# Swaps in a minibinder against a DUF3785 domain-containing protein

The target was a DUF3785 domain-containing protein from Clostridia.

Target sequence: MKEIFKIKDLIFYKEEFLDDINEFEDIFPIIKEFSDNLSYEKINVASLNECCEKTKENYFIEIQGYINKDDDFITKQELEQMSVAFDRRELDLFVIRIYKCTECNKWIIDILE

Starting minibinder sequence: MTLREALEEFAEGGSDSGRDFLWKLRELIAFNYPPARREGREAIKELLKELKDIQFDIDFDGGFEELAERVVERVKRFLEENQ

In silico complex, binder last:
Amino acid sequence: MKEIFKIKDLIFYKEEFLDDINEFEDIFPIIKEFSDNLSYEKINVASLNECCEKTKENYFIEIQGYINKDDDFITKQELEQMSVAFDRRELDLFVIRIYKCTECNKWIIDILE
Amino acid sequence: MTLREALEEFAEGGSDSGRDFLWKLRELIAFNYPPARREGREAIKELLKELKDIQFDIDFDGGFEELAERVVERVKRFLEENQ
């Protein structure tokens, strides 16, 4: 299987991704850029995971941030550490959520914008 | 803080422009929507897109307080329906 990125001990393979890979090609570089500093937590979602219907448990990773006028991704943490004031009109919301089933290892990405 | 608490606090705060108001509301929702509600994610994405479209379509300087109250009430109803 082809690795797209790795977060801690979790490897995210192309063949285990449940959404259309072509729709997310611009997102993978963003995740890769931060992957060494990301961690995951185990959470239970409200219903059984559709991929296997065996568990509600997922590995969960979230990156809260924004897309600026130059189409660059800036995390919420990076923005808070900047000493320069920003204009909200120049930033669009961009929250990346990654869920990976702990049983079957299938994974998805949700974007909240 | 919970998303409901954040929305209630936001509704009590003022905003002088509908664009700024909607942007802040979208930020509040996106940063505080519980990850455990994964199965409702399409509905929340559609709500966020609707608010974004309204933000770009509306340039209100007056009367937006009433619009803001209606929008917040709509979001609260959404959250109750998608618990």

All structures and binding effects described here were computed, and none was measured.

## Trial 1: G13N

For the G13N variant, the predicted strength of binding stayed about that of the starting design. Binder position 13 lay in a loop, where neither glycine nor asparagine made lasting contact with the target, so the added amide apparently had no partner. The starting design remained the current lead.

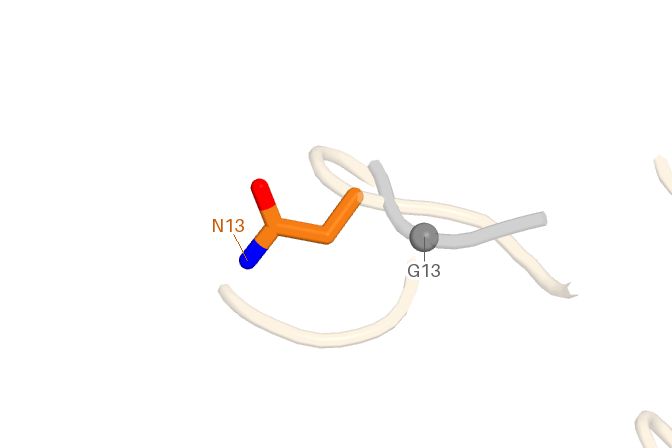
G13N, with the old side chain gray and the new one orange; target residues, otherwise blue, are too distant to be drawn. In every panel, a dashed line is a polar contact in that particular model; the description keeps to bonds found in a majority of the models.

## Trial 2: F31V

In terms of binding the target, F31V was predicted to make the binder inferior to the current lead. In helix 2, F31 had rested against target Q64, Y66, K76, L93 and V95, with a backbone hydrogen bond to Q64. The variant could not be placed reliably on the target, but valine was probably too short to cover the surface spanned by the ring. The swap was dropped.

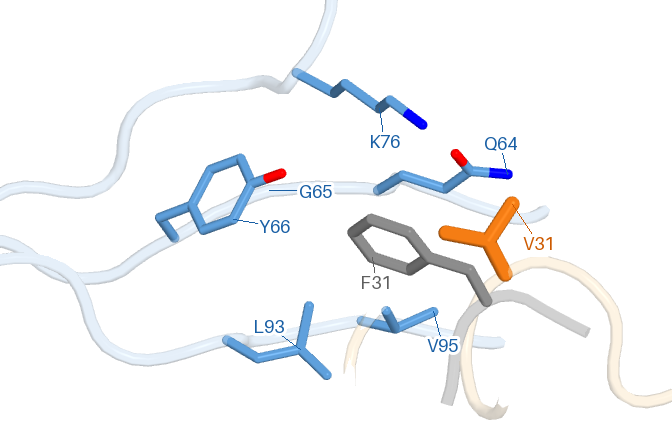
F31V beside target Q64, Y66, K76, L93 and V95.

## Trial 3: F31R

F31R rendered the modelled binder less potent at binding the target than the current lead. Again, no dependable binding geometry emerged. Arginine offered length but brought a flexible, charged group to a patch that included the nonpolar target residues L93 and V95, suggesting that size alone could not replace phenylalanine. Binder F31 was retained.

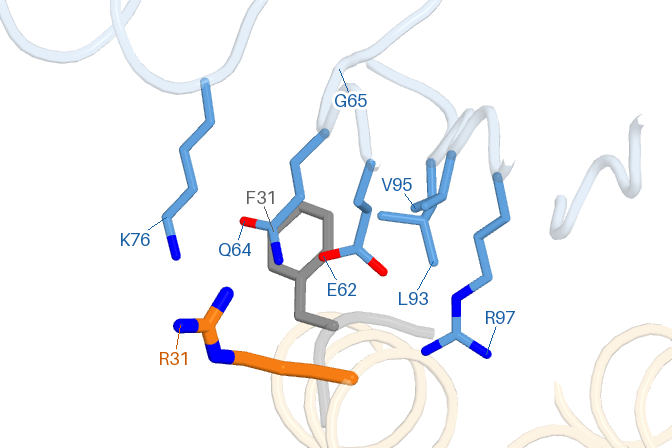
F31R among target E62, Q64, K76, L93, V95 and R97.

## Trial 4: P35Q

When assessed for binding, the P35Q variant was predicted to bind far less strongly than the current lead. P35, in the binder loop between helices 2 and 3, had lain against target I43 and F60 while its backbone hydrogen-bonded to target Y99. The variant's placement was uncertain. Polar, flexible glutamine may have cost both the nonpolar fit and proline's restraint on the loop, and it was not kept.

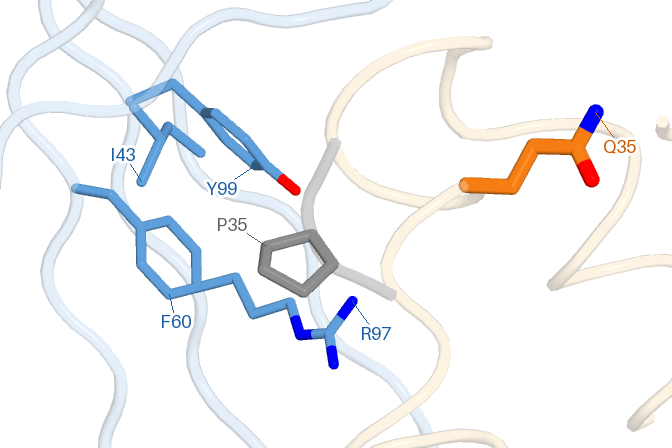
P35Q, laid onto the earlier design's pose, with target I43, F60, R97 and Y99.

## Trial 5: P35F

Benchmarked against the current lead, the P35F variant ranked lower for predicted binding. Its contacts could not be assigned with confidence. Although phenylalanine was chemically suited to target I43 and F60, it did not substitute for proline, which pointed to a need for proline's compact shape or backbone geometry. The current lead was unchanged.

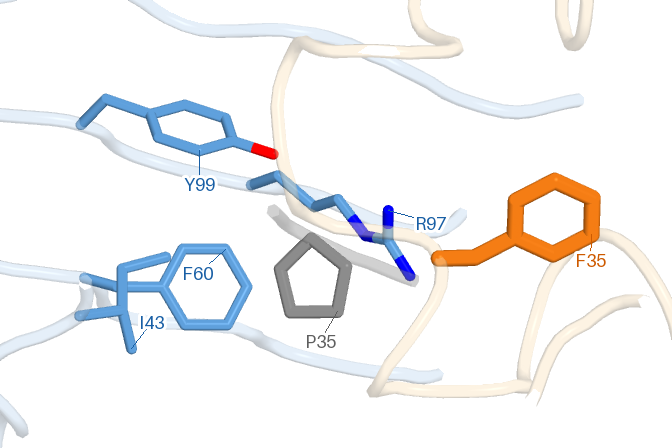
P35F, superimposed on the earlier design's pose, with target I43, F60, R97 and Y99.

## Trial 6: K24E, R26I and E39L

Predicted affinity for the variant carrying K24E, R26I and E39L stayed about the same. In helix 2, K24E removed a positive charge near target R88 but also gave up contact with it, while I26 touched target L93 as arginine had. In helix 3, E39L lost contact with target S47.

Elsewhere, binder W23 reached target R89 but lost its hydrogen bond to the target L91 backbone, and binder P35 and R38 parted from target I43 and V45, respectively. Relief of repulsion may have offset these losses. None of the swaps was carried forward.

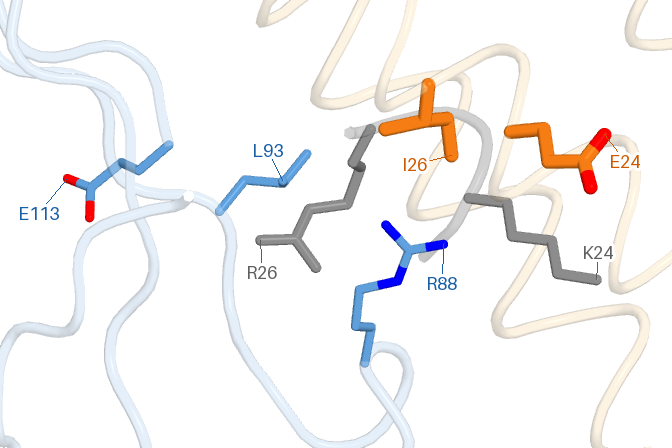
R26I and K24E with target R88, L93 and E113.

## Trial 7: I44D

For the I44D variant, the computed strength of binding shrank sharply. I44, in helix 3, had only grazed target L112, and the variant had no reliable docked arrangement. Losing so slight a contact hardly explained the drop. A carboxylate may have been costly to bury there, or may have unsettled the binder's helix. The swap was discarded.

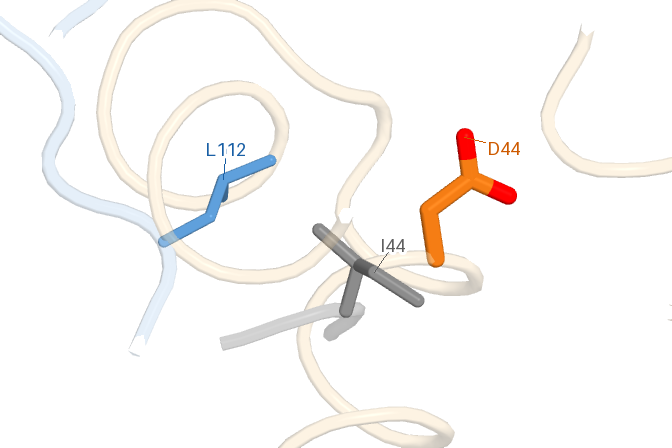
I44D, laid onto the earlier design's pose, beside target L112.

## Trial 8: Y33N, R41G and L51I

For target binding, Y33N, R41G and L51I together were expected to make the binder inferior to the current lead. The backbone of binder loop residue Y33 had hydrogen-bonded to target R97. In helix 3, R41 had leaned on target D110, whereas L51 had no persistent partner. The new contacts were unresolved. Glycine could have loosened the helix, but the swaps' effects could not be separated, and all were dropped.

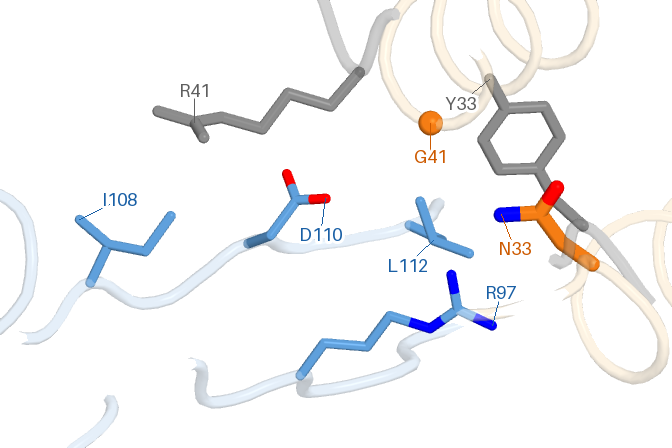
Y33N and R41G with target R97, I108, D110 and L112.

## Trial 9: R41N

R41N rendered the binder more potent in predicted binding than the current lead. Where arginine in helix 3 had simply rested against target D110, asparagine formed a hydrogen bond with it. Binder K45 also gained contact with target L112, while binder R38 lost contact with target V45. The short amide seemed well placed to meet the carboxylate in this sequence context. This variant became the current lead.

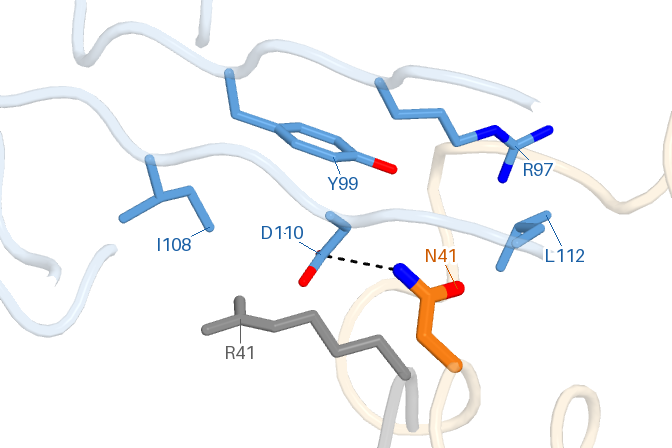
R41N with target R97, Y99, I108, D110 and L112.

## Trial 10: W23F, R37N and N41R

Assessed for binding, the variant with W23F, R37N and N41R was computed to bind more strongly than the current lead. In helix 2, F23 kept tryptophan's contacts with target Y66 and R88, exchanged target L93 for D92, and gave up hydrogen bonds to the target backbone at R88 and L91. Binder loop position 37, previously unengaged, now touched target V45 and hydrogen-bonded to target S47. The restored R41 lay against target Y99, I108 and D110 without asparagine's hydrogen bond.

Binder R26 left target L93 and hydrogen-bonded to the target E113 backbone, and binder A30 met target L93 and L112. Binder R38 and K45 lost their respective contacts with target I108 and L112. The newly engaged loop may have helped, but no swap was isolated. The variant became the current lead, undoing R41N.

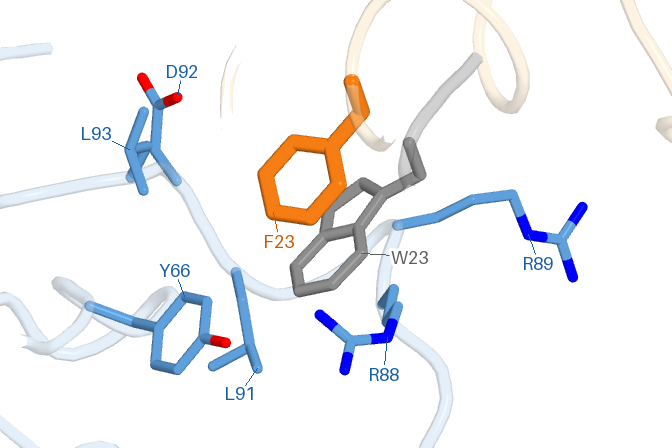
W23F with target Y66, R88, R89, L91, D92 and L93.

## Trial 11: I44L

Compared with the current lead, the I44L variant ranked higher for modelled binding. Leucine in helix 3 settled against target L112, which isoleucine had only brushed, and binder K52 gained a salt bridge to target E113. Moving the side chain's branch farther from the backbone probably improved the nonpolar fit and may also have suited the helix. I44L joined the current lead.

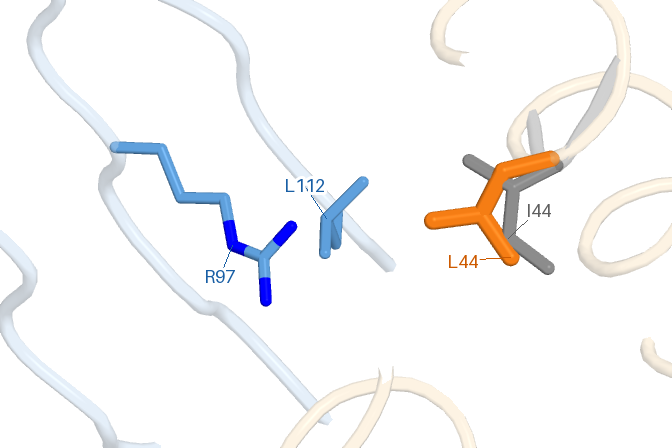
I44L beside target R97 and L112.

## Trial 12: F23A, E27L and R41E

Predicted affinity for the variant with F23A, E27L and R41E went down steeply. In helix 2, A23 no longer reached target Y66, R88 or D92. L27 still touched target Y66 and L93 but lacked glutamate's hydrogen bond to Y66 and salt bridge to R88. In helix 3, E41 formed a salt bridge with target R97 and a hydrogen bond with target Y99, yet placed negative charge beside target D110.

Backbone hydrogen bonds from binder P34 to target R97 and from binder A36 to target Y99 also disappeared, as did packing between binder R38 and target E50. Lost anchoring and charge repulsion plausibly outweighed the new bonds. The current lead stood.

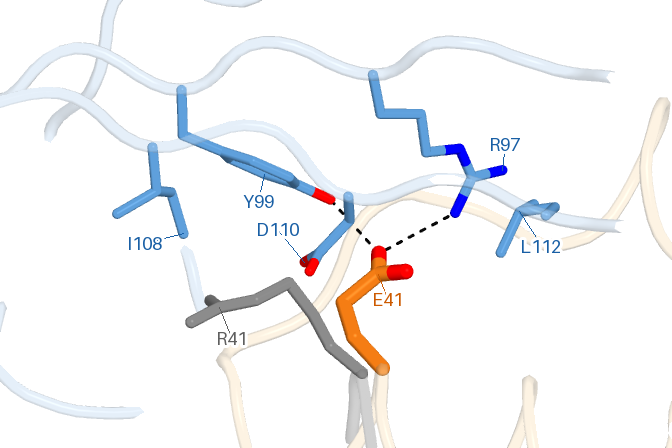
R41E with target R97, Y99, I108, D110 and L112.

## Trial 13: R38K

For the R38K variant, the predicted strength of binding persisted at about the current lead's level. Lysine in helix 3 reproduced arginine's packing and salt bridge with target E50, so either long, positive side chain appeared adequate. Binder R38 was kept.

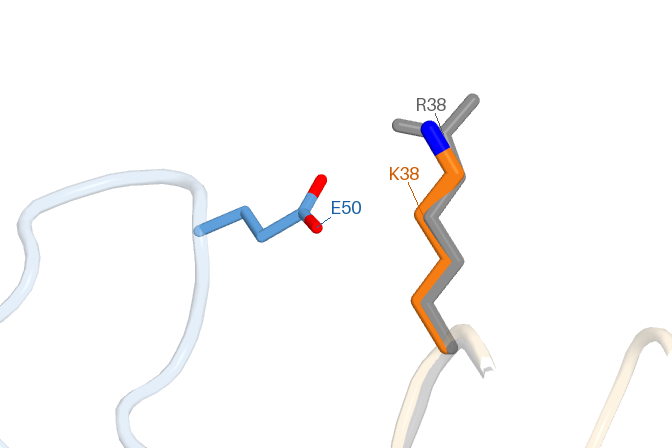
R38K beside target E50.

## Trial 14: F23H, E27R and F31I

In terms of modelled binding, F23H, E27R and F31I made the binder inferior to the current lead. All lay in helix 2. H23 only skimmed target Y66, L91 and D92, in place of phenylalanine's closer packing. R27 stayed against target Y66 and L93 but lost the hydrogen bond to Y66 and the salt bridge to R88. I31 retained only packing with target Q64 from the broad patch under F31.

Binder A30 gained a backbone hydrogen bond to target R97, while binder K52 lost its salt bridge to target E113. Poorer coverage and charge matching could both have contributed, and the swaps were not adopted.

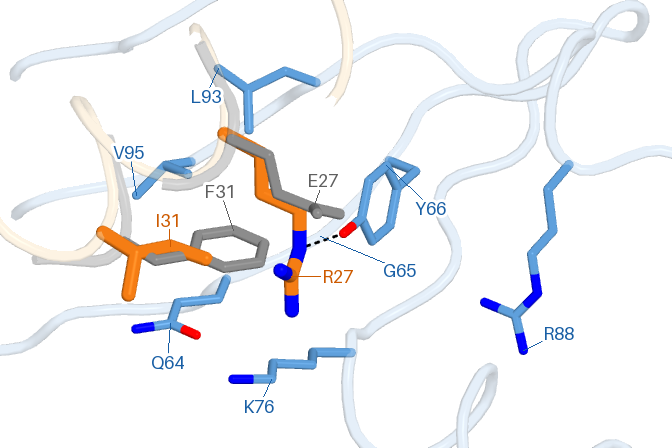
F31I and E27R with target Q64, Y66, K76, R88, L93 and V95.

## Trial 15: Y33F, P34I and A68K

Y33F, P34I and A68K together rendered the binder more potent in computed binding than the current lead. In the binder loop, F33 preserved the backbone hydrogen bond to target R97, which needed no tyrosine hydroxyl. I34 traded proline's backbone hydrogen bond to target R97 for nonpolar contact with target F60. Position 68, in helix 4, had no stable target contact before or after.

Binder A30 gained a backbone hydrogen bond to target R97, and binder A36 met target A46. Binder E27 and A30 drew away from target L93, and binder F31 lost its backbone hydrogen bond to target Q64. Better loop packing was a plausible cause, although no swap was tested alone. All three entered the current lead.

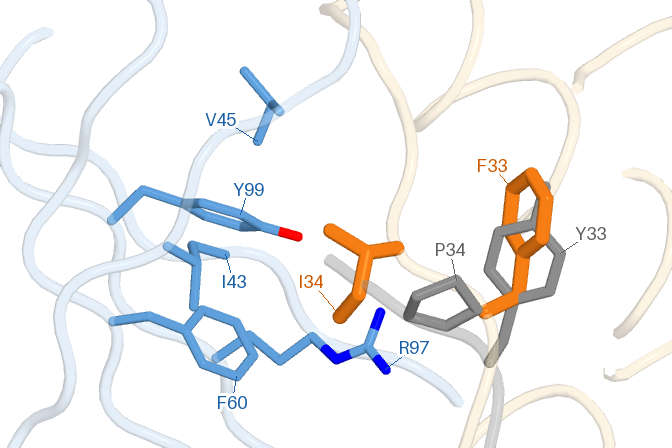
P34I and Y33F with target I43, V45, F60, R97 and Y99.

## Trial 16: F33Y, I34P and L44I

When its binding was assessed, the variant with F33Y, I34P and L44I was predicted to bind less strongly than the current lead. Binder Y33 kept the backbone hydrogen bond to target R97, P34 regained its own at the expense of contact with target F60, and I44 again scarcely reached target L112.

Binder E27 returned to target L93, and binder F31 recovered contact with target Y66 and its backbone hydrogen bond to target Q64. Binder A30 lost its bond to target R97, and binder A36 left target A46. The result was consistent with useful nonpolar packing at binder positions 34 and 44, and the reversions were not kept.

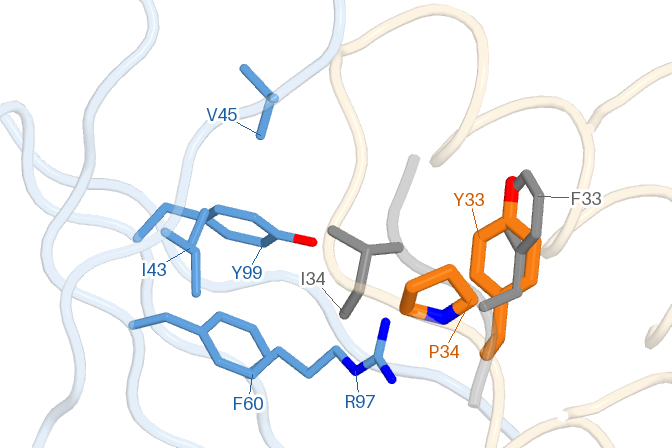
I34P and F33Y with target I43, V45, F60, R97 and Y99.

## W23F, Y33F, P34I, R37N, I44L and A68K combined

The best design overall came from trial 15 and differed from the start by these six swaps. Its predicted binding was far better than the starting design's, and its interface was modelled with confidence.

Final sequence: MTLREALEEFAEGGSDSGRDFLFKLRELIAFNFIPANREGREALKELLKELKDIQFDIDFDGGFEELKERVVERVKRFLEENQ

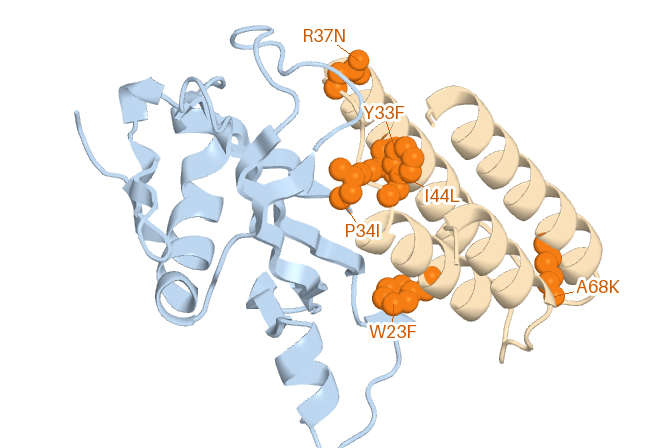
The whole final complex, with the target pale blue, the binder pale orange and the side chains that differ from the start as orange spheres.

In binder helix 2, the predictions favored aromatic side chains flanking an acid: F23 against target Y66, R88 and D92, E27 bonded to target Y66 and R88, and F31 across target Q64, K76, L93 and V95. The evidence was most direct for F31, since positions 23 and 27 changed only in combinations.

In the binder loop, they favored a backbone able to bond with target R97, a nonpolar residue at 34 facing target F60, and proline at 35. That proline was no longer among the final contacts and may have served to shape the loop.

In helix 3, they favored leucine at 44, which joined binder L48 against target L112, with binder K45 paired to target D110. Position 41 accommodated asparagine or arginine depending on context, and position 38 accepted arginine or lysine.

The predictions argued against valine or arginine at binder position 31, glutamine or phenylalanine at 35, and aspartate at 44. More tentatively, they disfavored combinations that shrank residue 23, removed the acid at 27, or put glycine or glutamate at 41.